Target sequence: MENVLLLRDNASGRKYSDILLKAKSYITENYMQEDMSLNRLASHVNMSPSYFSSVFSQESGMTFVEYLTEVRMDKAKELLMCSNQKTSEIGYQVGYKDSHYFNYIFKKTQKCSPKEYRLRGKKVPEINLLQKISNI

Starting nanobody (VHH) sequence: QVQLQESGGGLVQAGGSLRLSCAASGSIVSIELMGWYRQAPGKQRELVAHSDDDGDAEYADSVKGRFTISRDNAKNTVYLQMNSLKPEDTAVYYCNAIAQLPLEPPQSYWGQGTQVTVSS

The target was an HTH araC/xylS-type domain-containing protein from Eubacteriales, possibly just one domain of it. Residues are numbered sequentially along each chain, not by an antibody scheme. Every structure and outcome described here was computed, and none was measured.

The site had two parts. One comprised the target's loop residue Asp98 and the helical His100, Tyr101, Tyr104, Lys107 and Lys108. The other ran from its Met36 to Asn39 and took in nearby helical residues such as Val65. The starting binder met the first with all three CDRs and the framework residues Tyr37 and Trp110, and reached the second with CDR3. It served as the initial running best.

## Candidate 1: N96D

The binder carrying N96D was predicted to underperform the running best in binding the target. Asn96, at the base of CDR3, had only grazed the target's Asp98, and with aspartate there the complex could not be modelled with confidence. Repulsion between neighbouring carboxylates was a plausible cause.

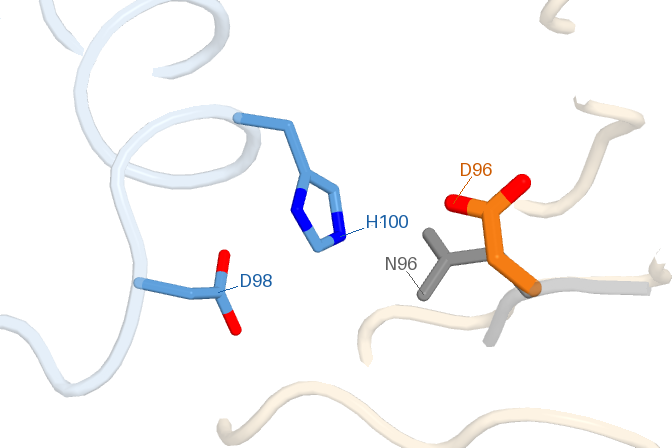
N96D is shown near the target's Asp98 and His100, with the old side chain gray, the new one orange and target residues blue. These views use one predicted model apiece and draw its polar contacts as dashes; a bond that most other predictions lack is treated as absent in the text.

## Candidate 2: I98L

Due to I98L, the predicted interaction was undermined. Ile98 in the binder's CDR3 had rested against the target's Tyr101, whereas the leucine variant found no reliable placement. The two side chains are equally large and similarly hydrophobic but branch at different points, which suggested a position sensitive to shape.

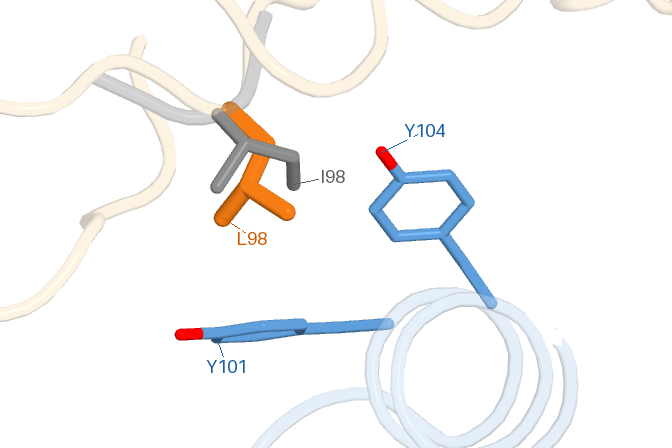
I98L is shown with the target's Tyr101 and Tyr104.

## Candidate 3: E104D

What E104D produced was essentially unaltered predicted binding. Glu104 in CDR3 had brushed the target's Ser37, and the shorter aspartate lightly touched Ser37, Leu38, Asn39 and Val65. The binder's Asp52 gained contact with the target's Tyr104, while its Leu103 left the target's Asn39 and its Trp110 lost a hydrogen bond to the target's Asp98. Either acid seemed acceptable at this loose contact, and the running best stood.

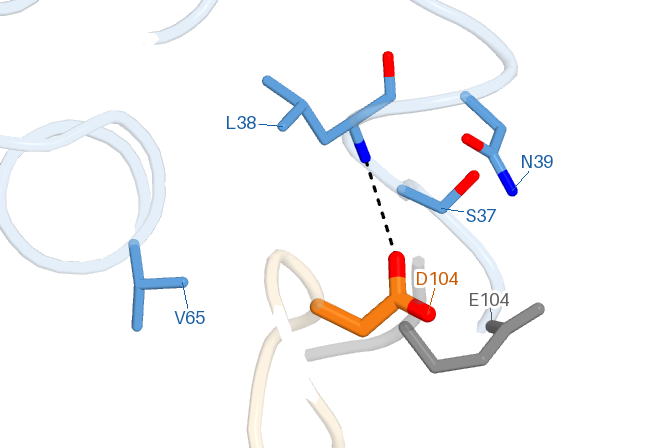
E104D is shown with the target's Ser37, Leu38, Asn39 and Val65.

## Candidate 4: L103T

With L103T, the binder's affinity for the target was expected to fall. Leu103 in CDR3 had lain against the target's Asn39 and Pro49, and threonine exchanged that packing for a hydrogen bond to Asn39. The binder's Asp52 again gained its contact and Trp110 again lost its bond. An exposed hydrogen bond competes with water, so it probably repaid little of the lost hydrophobic burial.

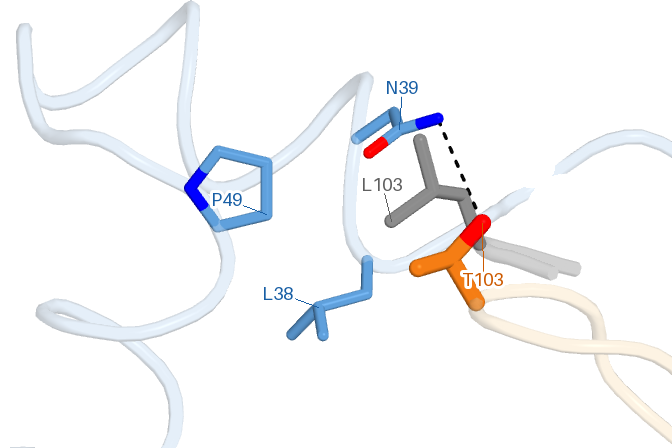
L103T is shown with the target's Leu38, Asn39 and Pro49.

## Candidate 5: L103M

On a quick pass, L103M seemed binding-neutral in the prediction. Methionine gave up leucine's contact with the target's Asn39 but kept Pro49, and it both packed against Leu38 and formed a backbone-to-backbone hydrogen bond with it. The changes at the binder's Asp52 and Trp110 recurred, so they were unlikely to explain threonine's deficit. A long nonpolar side chain appeared to be what mattered, and leucine stayed.

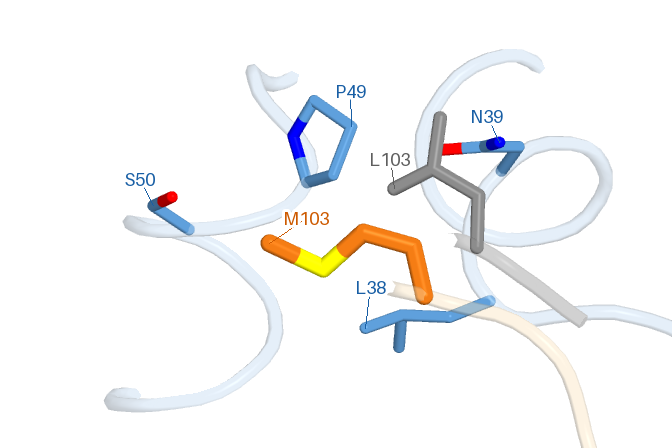
L103M is shown with the target's Leu38, Asn39, Pro49 and Ser50.

## Candidate 6: I98S

Relative to the running best, I98S made the nanobody a better predicted binder. Serine still touched the target's Tyr101, as isoleucine had, but the whole pose shifted. The binder's Leu33 reached Tyr101, its Tyr37 hydrogen-bonded to the target's Asp98, and its Leu47 met the target's His100. In CDR3, Leu103 let go of the target's Asn39 and Pro49, and Pro105 let go of Ser37.

The smaller side chain may have let the nanobody settle around Tyr101 in a way that neither isoleucine nor leucine allowed. I98S was carried forward.

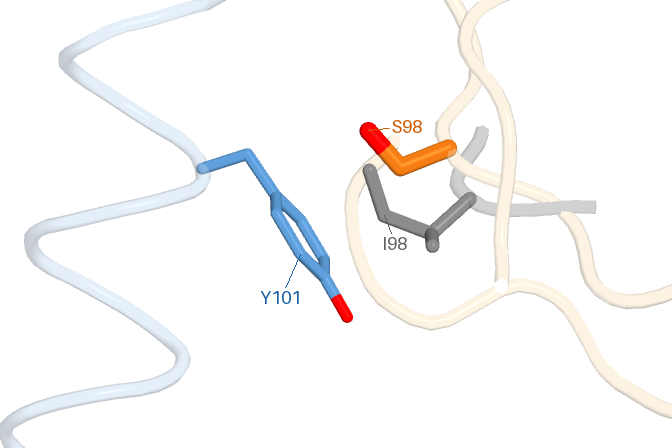
I98S is shown with the target's Tyr101.

## Candidate 7: E32F

Carrying E32F, the binder was predicted to fall far short of the running best. Glu32 in CDR1 had hydrogen-bonded to the target's Tyr101, lain against Tyr101 and Tyr104, and formed a salt bridge with Lys108. Phenylalanine left the complex without a dependable model. Its ring can make neither polar interaction, and hydrophobic bulk apparently could not replace them.

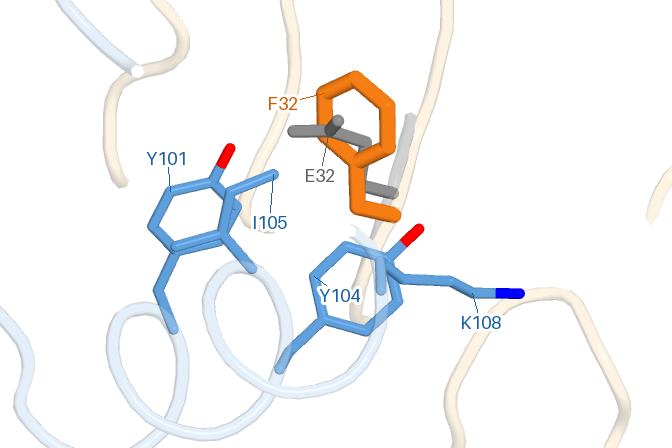
E32F is shown with the target's Tyr101, Tyr104, Ile105 and Lys108.

## Candidate 8: S108M

S108M left the predicted interaction largely undisturbed. Ser108 in CDR3 had only skimmed the target's Asp98 in the shifted pose, while methionine extended over both Asp98 and Tyr101. The binder's Pro106 lost its own contact with Tyr101, so one piece of packing may simply have replaced another. Serine was retained.

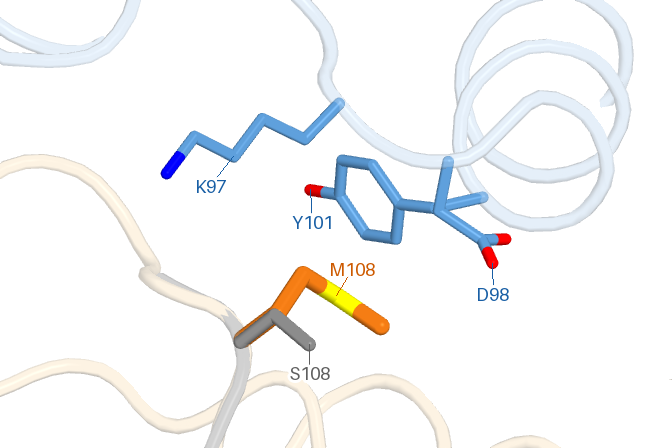
S108M is shown with the target's Lys97, Asp98 and Tyr101.

## Candidate 9: E104I

What E104I produced was weaker predicted binding. By now the binder's Glu104 sat against the target's Ser37 and Leu38 and hydrogen-bonded to the backbone of Leu38 and Asn39. Isoleucine made no consistent contact at all. Backbone amides exposed at the start of a helix are natural partners for a carboxylate, and a hydrocarbon side chain presumably had nothing to offer them.

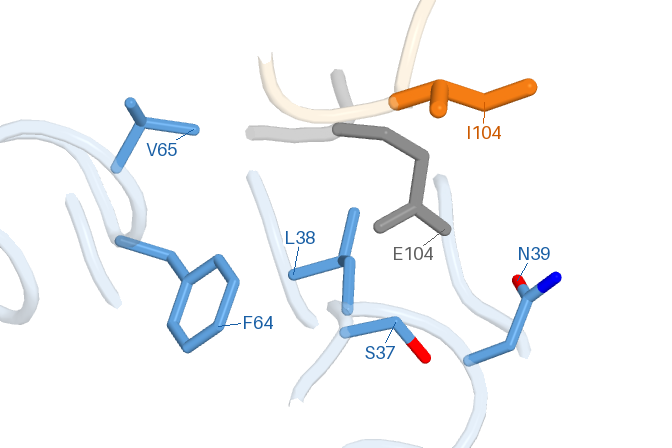
E104I is shown with the target's Ser37, Leu38, Asn39, Phe64 and Val65.

## Candidate 10: E32H

With E32H, the binder's affinity for the target was expected to rise. Histidine kept glutamate's hydrogen bond to the target's Tyr101 and its packing against Tyr101 and Tyr104. It gave up the salt bridge to the target's Lys108, but Asp54 in CDR2 formed one instead. The binder's Asp53 also reached the target's Tyr104, while its Tyr37 lost the bond to the target's Asp98.

Histidine likely suited this spot because it offers a flat ring to the tyrosines and, unlike phenylalanine, can still hydrogen-bond. The running best became E32H/I98S.

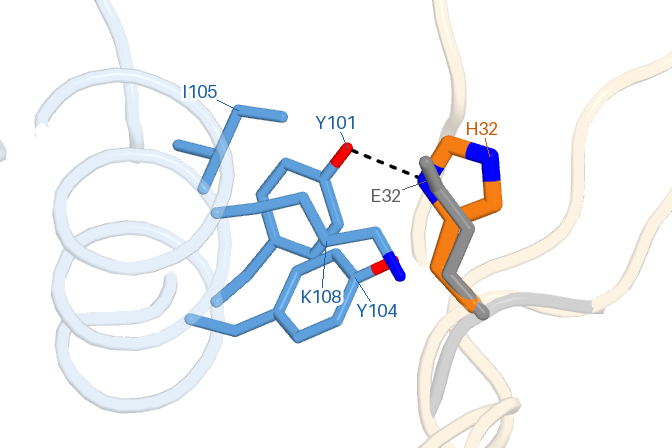
E32H is shown with the target's Tyr101, Tyr104, Ile105 and Lys108.

## Candidate 11: L33F

At a glance, L33F seemed to hurt predicted binding badly. Leu33 in CDR1 had been nestled among the target's His100, Tyr101 and Tyr104, and no convincing complex emerged with phenylalanine. A larger, rigid ring probably could not fit a space already bounded by three rings.

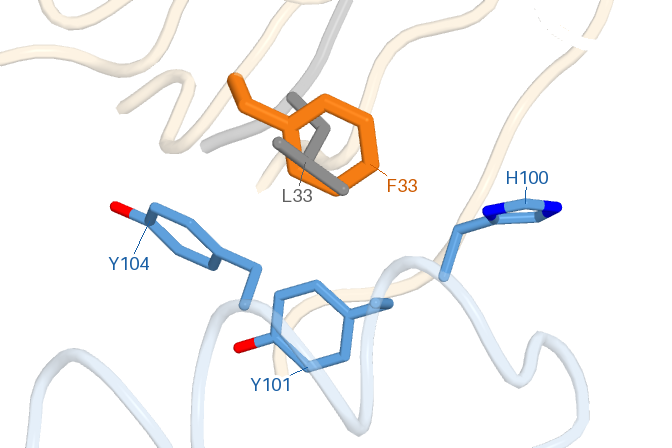
L33F is shown with the target's His100, Tyr101 and Tyr104.

## Candidate 12: V29T

Relative to the running best, V29T gave a roughly equivalent predicted binder. Neither valine nor threonine at this CDR1 position held any lasting contact with the target. Exchanging a methyl for a hydroxyl away from the interface would be expected to matter little, and valine stayed.

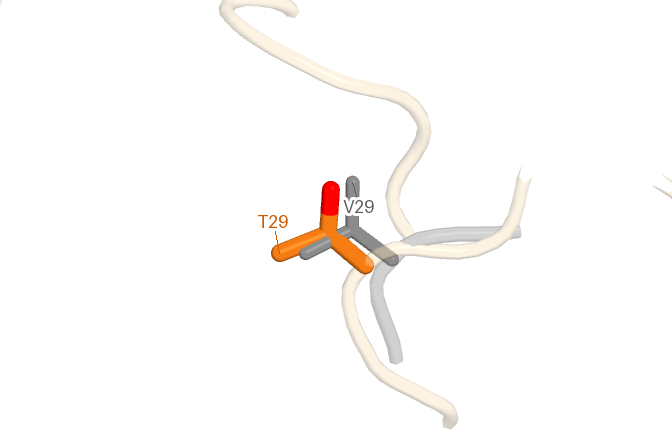
V29T is shown with no target residue near enough to draw.

## Candidate 13: L103T

The binder carrying L103T, now on the E32H/I98S background, was predicted to underperform the running best. Its Leu103 had spanned the target's Leu38 and Ser53, but threonine reached only Leu38, and the binder's Pro105 came away from the target's Val65. Threonine had now fallen short in two poses, supporting the inference that this position needed nonpolar reach.

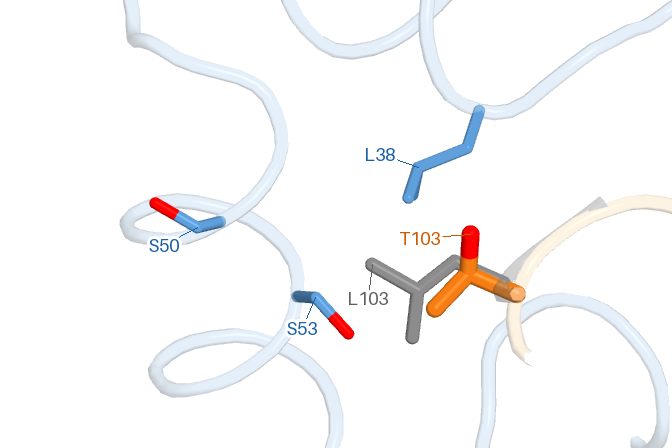
L103T is shown with the target's Leu38, Ser50 and Ser53.

## Candidate 14: E104Y

Due to E104Y, the modelled interaction was weakened. The binder's Glu104 had touched the target's Ser37 and Leu38, bonded to the backbone of Leu38 and Asn39, and made a further hydrogen bond to Asn39. Tyrosine kept only the Ser37 contact. The binder's Leu103 traded the target's Ser53 for a backbone bond with Leu38, and its Pro105 reached the target's Met36, but these adjustments apparently could not replace the carboxylate's bonds.

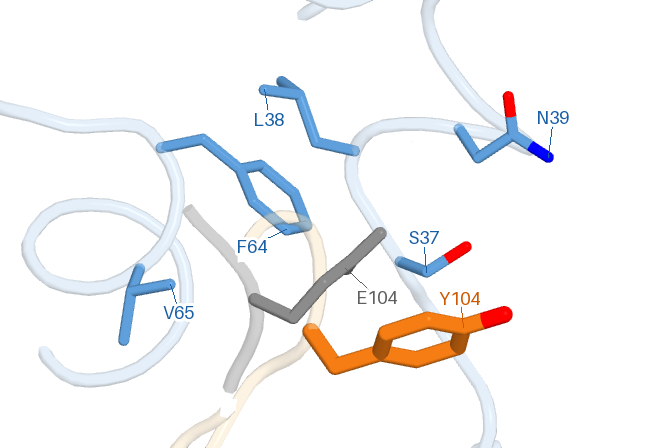
E104Y is shown with the target's Ser37, Leu38, Asn39, Phe64 and Val65.

## Candidate 15: P102G

What P102G produced was tighter predicted binding. Neither proline nor glycine at this CDR3 position stayed in contact with the target. The binder's Leu103 even lost the target's Ser53, and its Pro105 lost the target's Leu68, so the contacts did not explain the gain. Glycine may have relieved backbone strain in the loop. The running best became E32H/I98S/P102G.

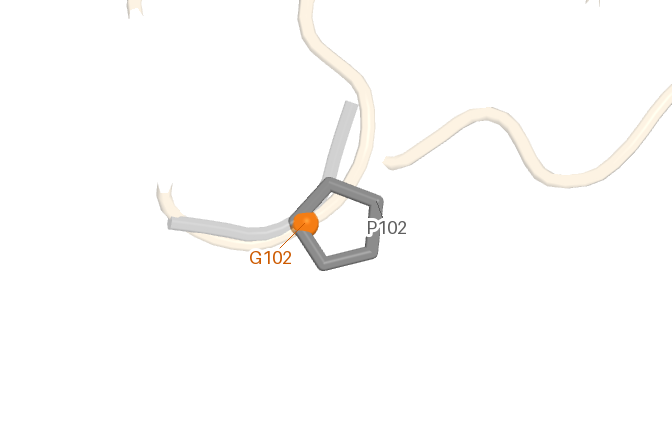
P102G is shown with no target residue close enough to draw.

## Candidate 16: H32F

With H32F, the binder's affinity for the target was expected to drop. Phenylalanine kept histidine's packing against the target's Tyr101 and Tyr104 but lost the hydrogen bond to Tyr101, and the binder's Asp53 withdrew from Tyr104. Glutamate and histidine both made that bond and both fared better than phenylalanine, which pointed to the bond as the important feature.

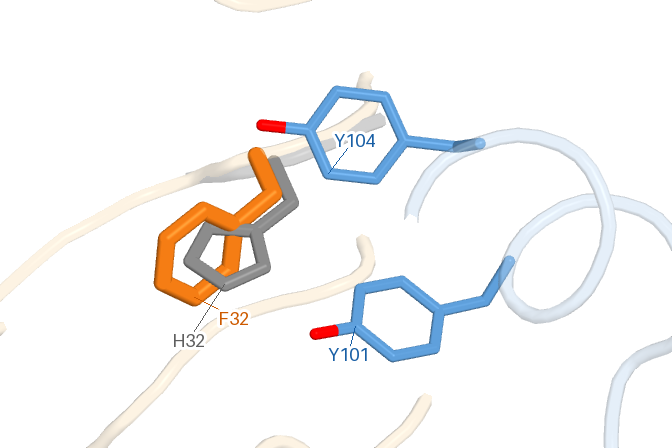
H32F is shown with the target's Tyr101 and Tyr104.

## Candidate 17: S98P

On a quick pass, S98P seemed very damaging to predicted binding. The binder's Ser98 had touched the target's Tyr101, and proline touched both Tyr101 and Asp98, but the pose moved. Although the binder's Gln100 gained Tyr101, its Leu47, Asp53 and Leu103 came off the target's His100, Tyr104 and Leu38, respectively. Proline restricts the backbone and lacks an amide hydrogen, so it may have distorted the base of CDR3. Small size alone did not seem sufficient here.

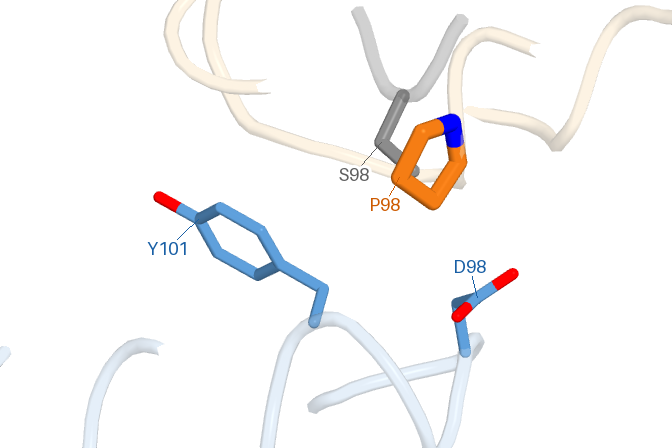
S98P is shown with the target's Asp98 and Tyr101, the old binder laid onto the new pose.

## Candidate 18: P105E

Relative to the running best, P105E made the nanobody a poorer predicted binder. Pro105 in CDR3 had rested on the target's Phe64 and Val65. Glutamate instead touched Leu68 and formed a salt bridge with Arg72, while the binder's Gln107 gained a hydrogen bond to the target's Lys97. These exposed polar contacts were probably worth less than proline's hydrophobic fit and its stiffening of the loop.

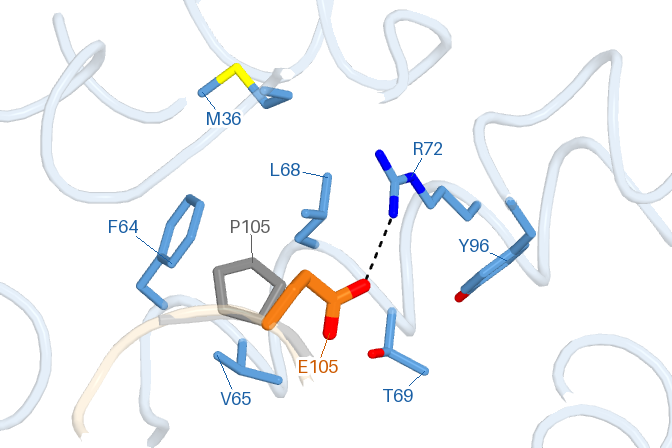
P105E is shown with the target's Phe64, Val65, Leu68 and Arg72, among other neighbours.

## The resulting design

The best design overall was E32H/I98S/P102G. It was predicted to bind far better than the starting nanobody, with a confidently modelled interface.

Final sequence: QVQLQESGGGLVQAGGSLRLSCAASGSIVSIHLMGWYRQAPGKQRELVAHSDDDGDAEYADSVKGRFTISRDNAKNTVYLQMNSLKPEDTAVYYCNASAQLGLEPPQSYWGQGTQVTVSS

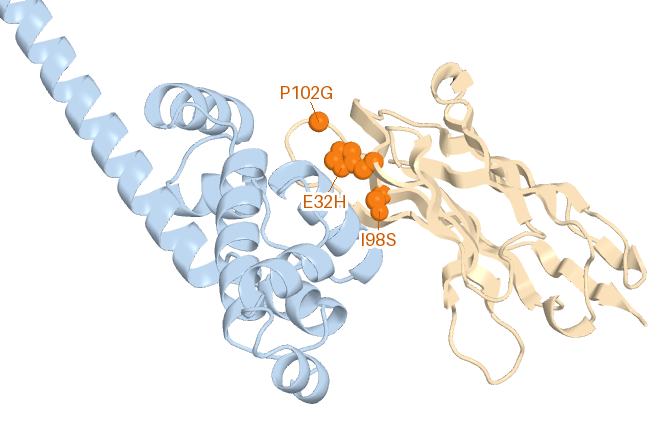
The whole final complex is shown with the target pale blue, the binder pale orange and the side chains changed from the start as orange spheres.

## What the target wanted

The predictions favored a close fit around the target's His100, Tyr101 and Tyr104. On the binder, that meant a ring able to hydrogen-bond at position 32, leucine rather than a larger aromatic at 33, and a small, non-proline residue such as serine at 98. In the final model, the binder's Tyr37, Leu47 and His50 covered His100, with Tyr37 again bonded to the target's Asp98, and its Pro106 touched Tyr101. The CDR2 residues Asp52 and Asp53 met Tyr104, while Asp53 and Asp54 paired with the target's Lys108. These supporting positions were not themselves varied.

At the other part of the site, the predictions favored a long nonpolar side chain at binder position 103 against the target's Leu38, a carboxylate at 104 for the backbone of Leu38 and Asn39, and proline at 105 against Phe64 and Val65. Glycine was preferred to proline at 102, despite making no steady contact. Binder positions 29 and 108 tolerated the one substitution each received.

The predictions disfavored phenylalanine at binder positions 32 and 33, an acid at 96 beside the target's Asp98, leucine or proline at 98, threonine at 103, isoleucine or tyrosine at 104, and glutamate at 105. A new hydrogen bond or salt bridge was not favored where it came at the cost of established hydrophobic packing.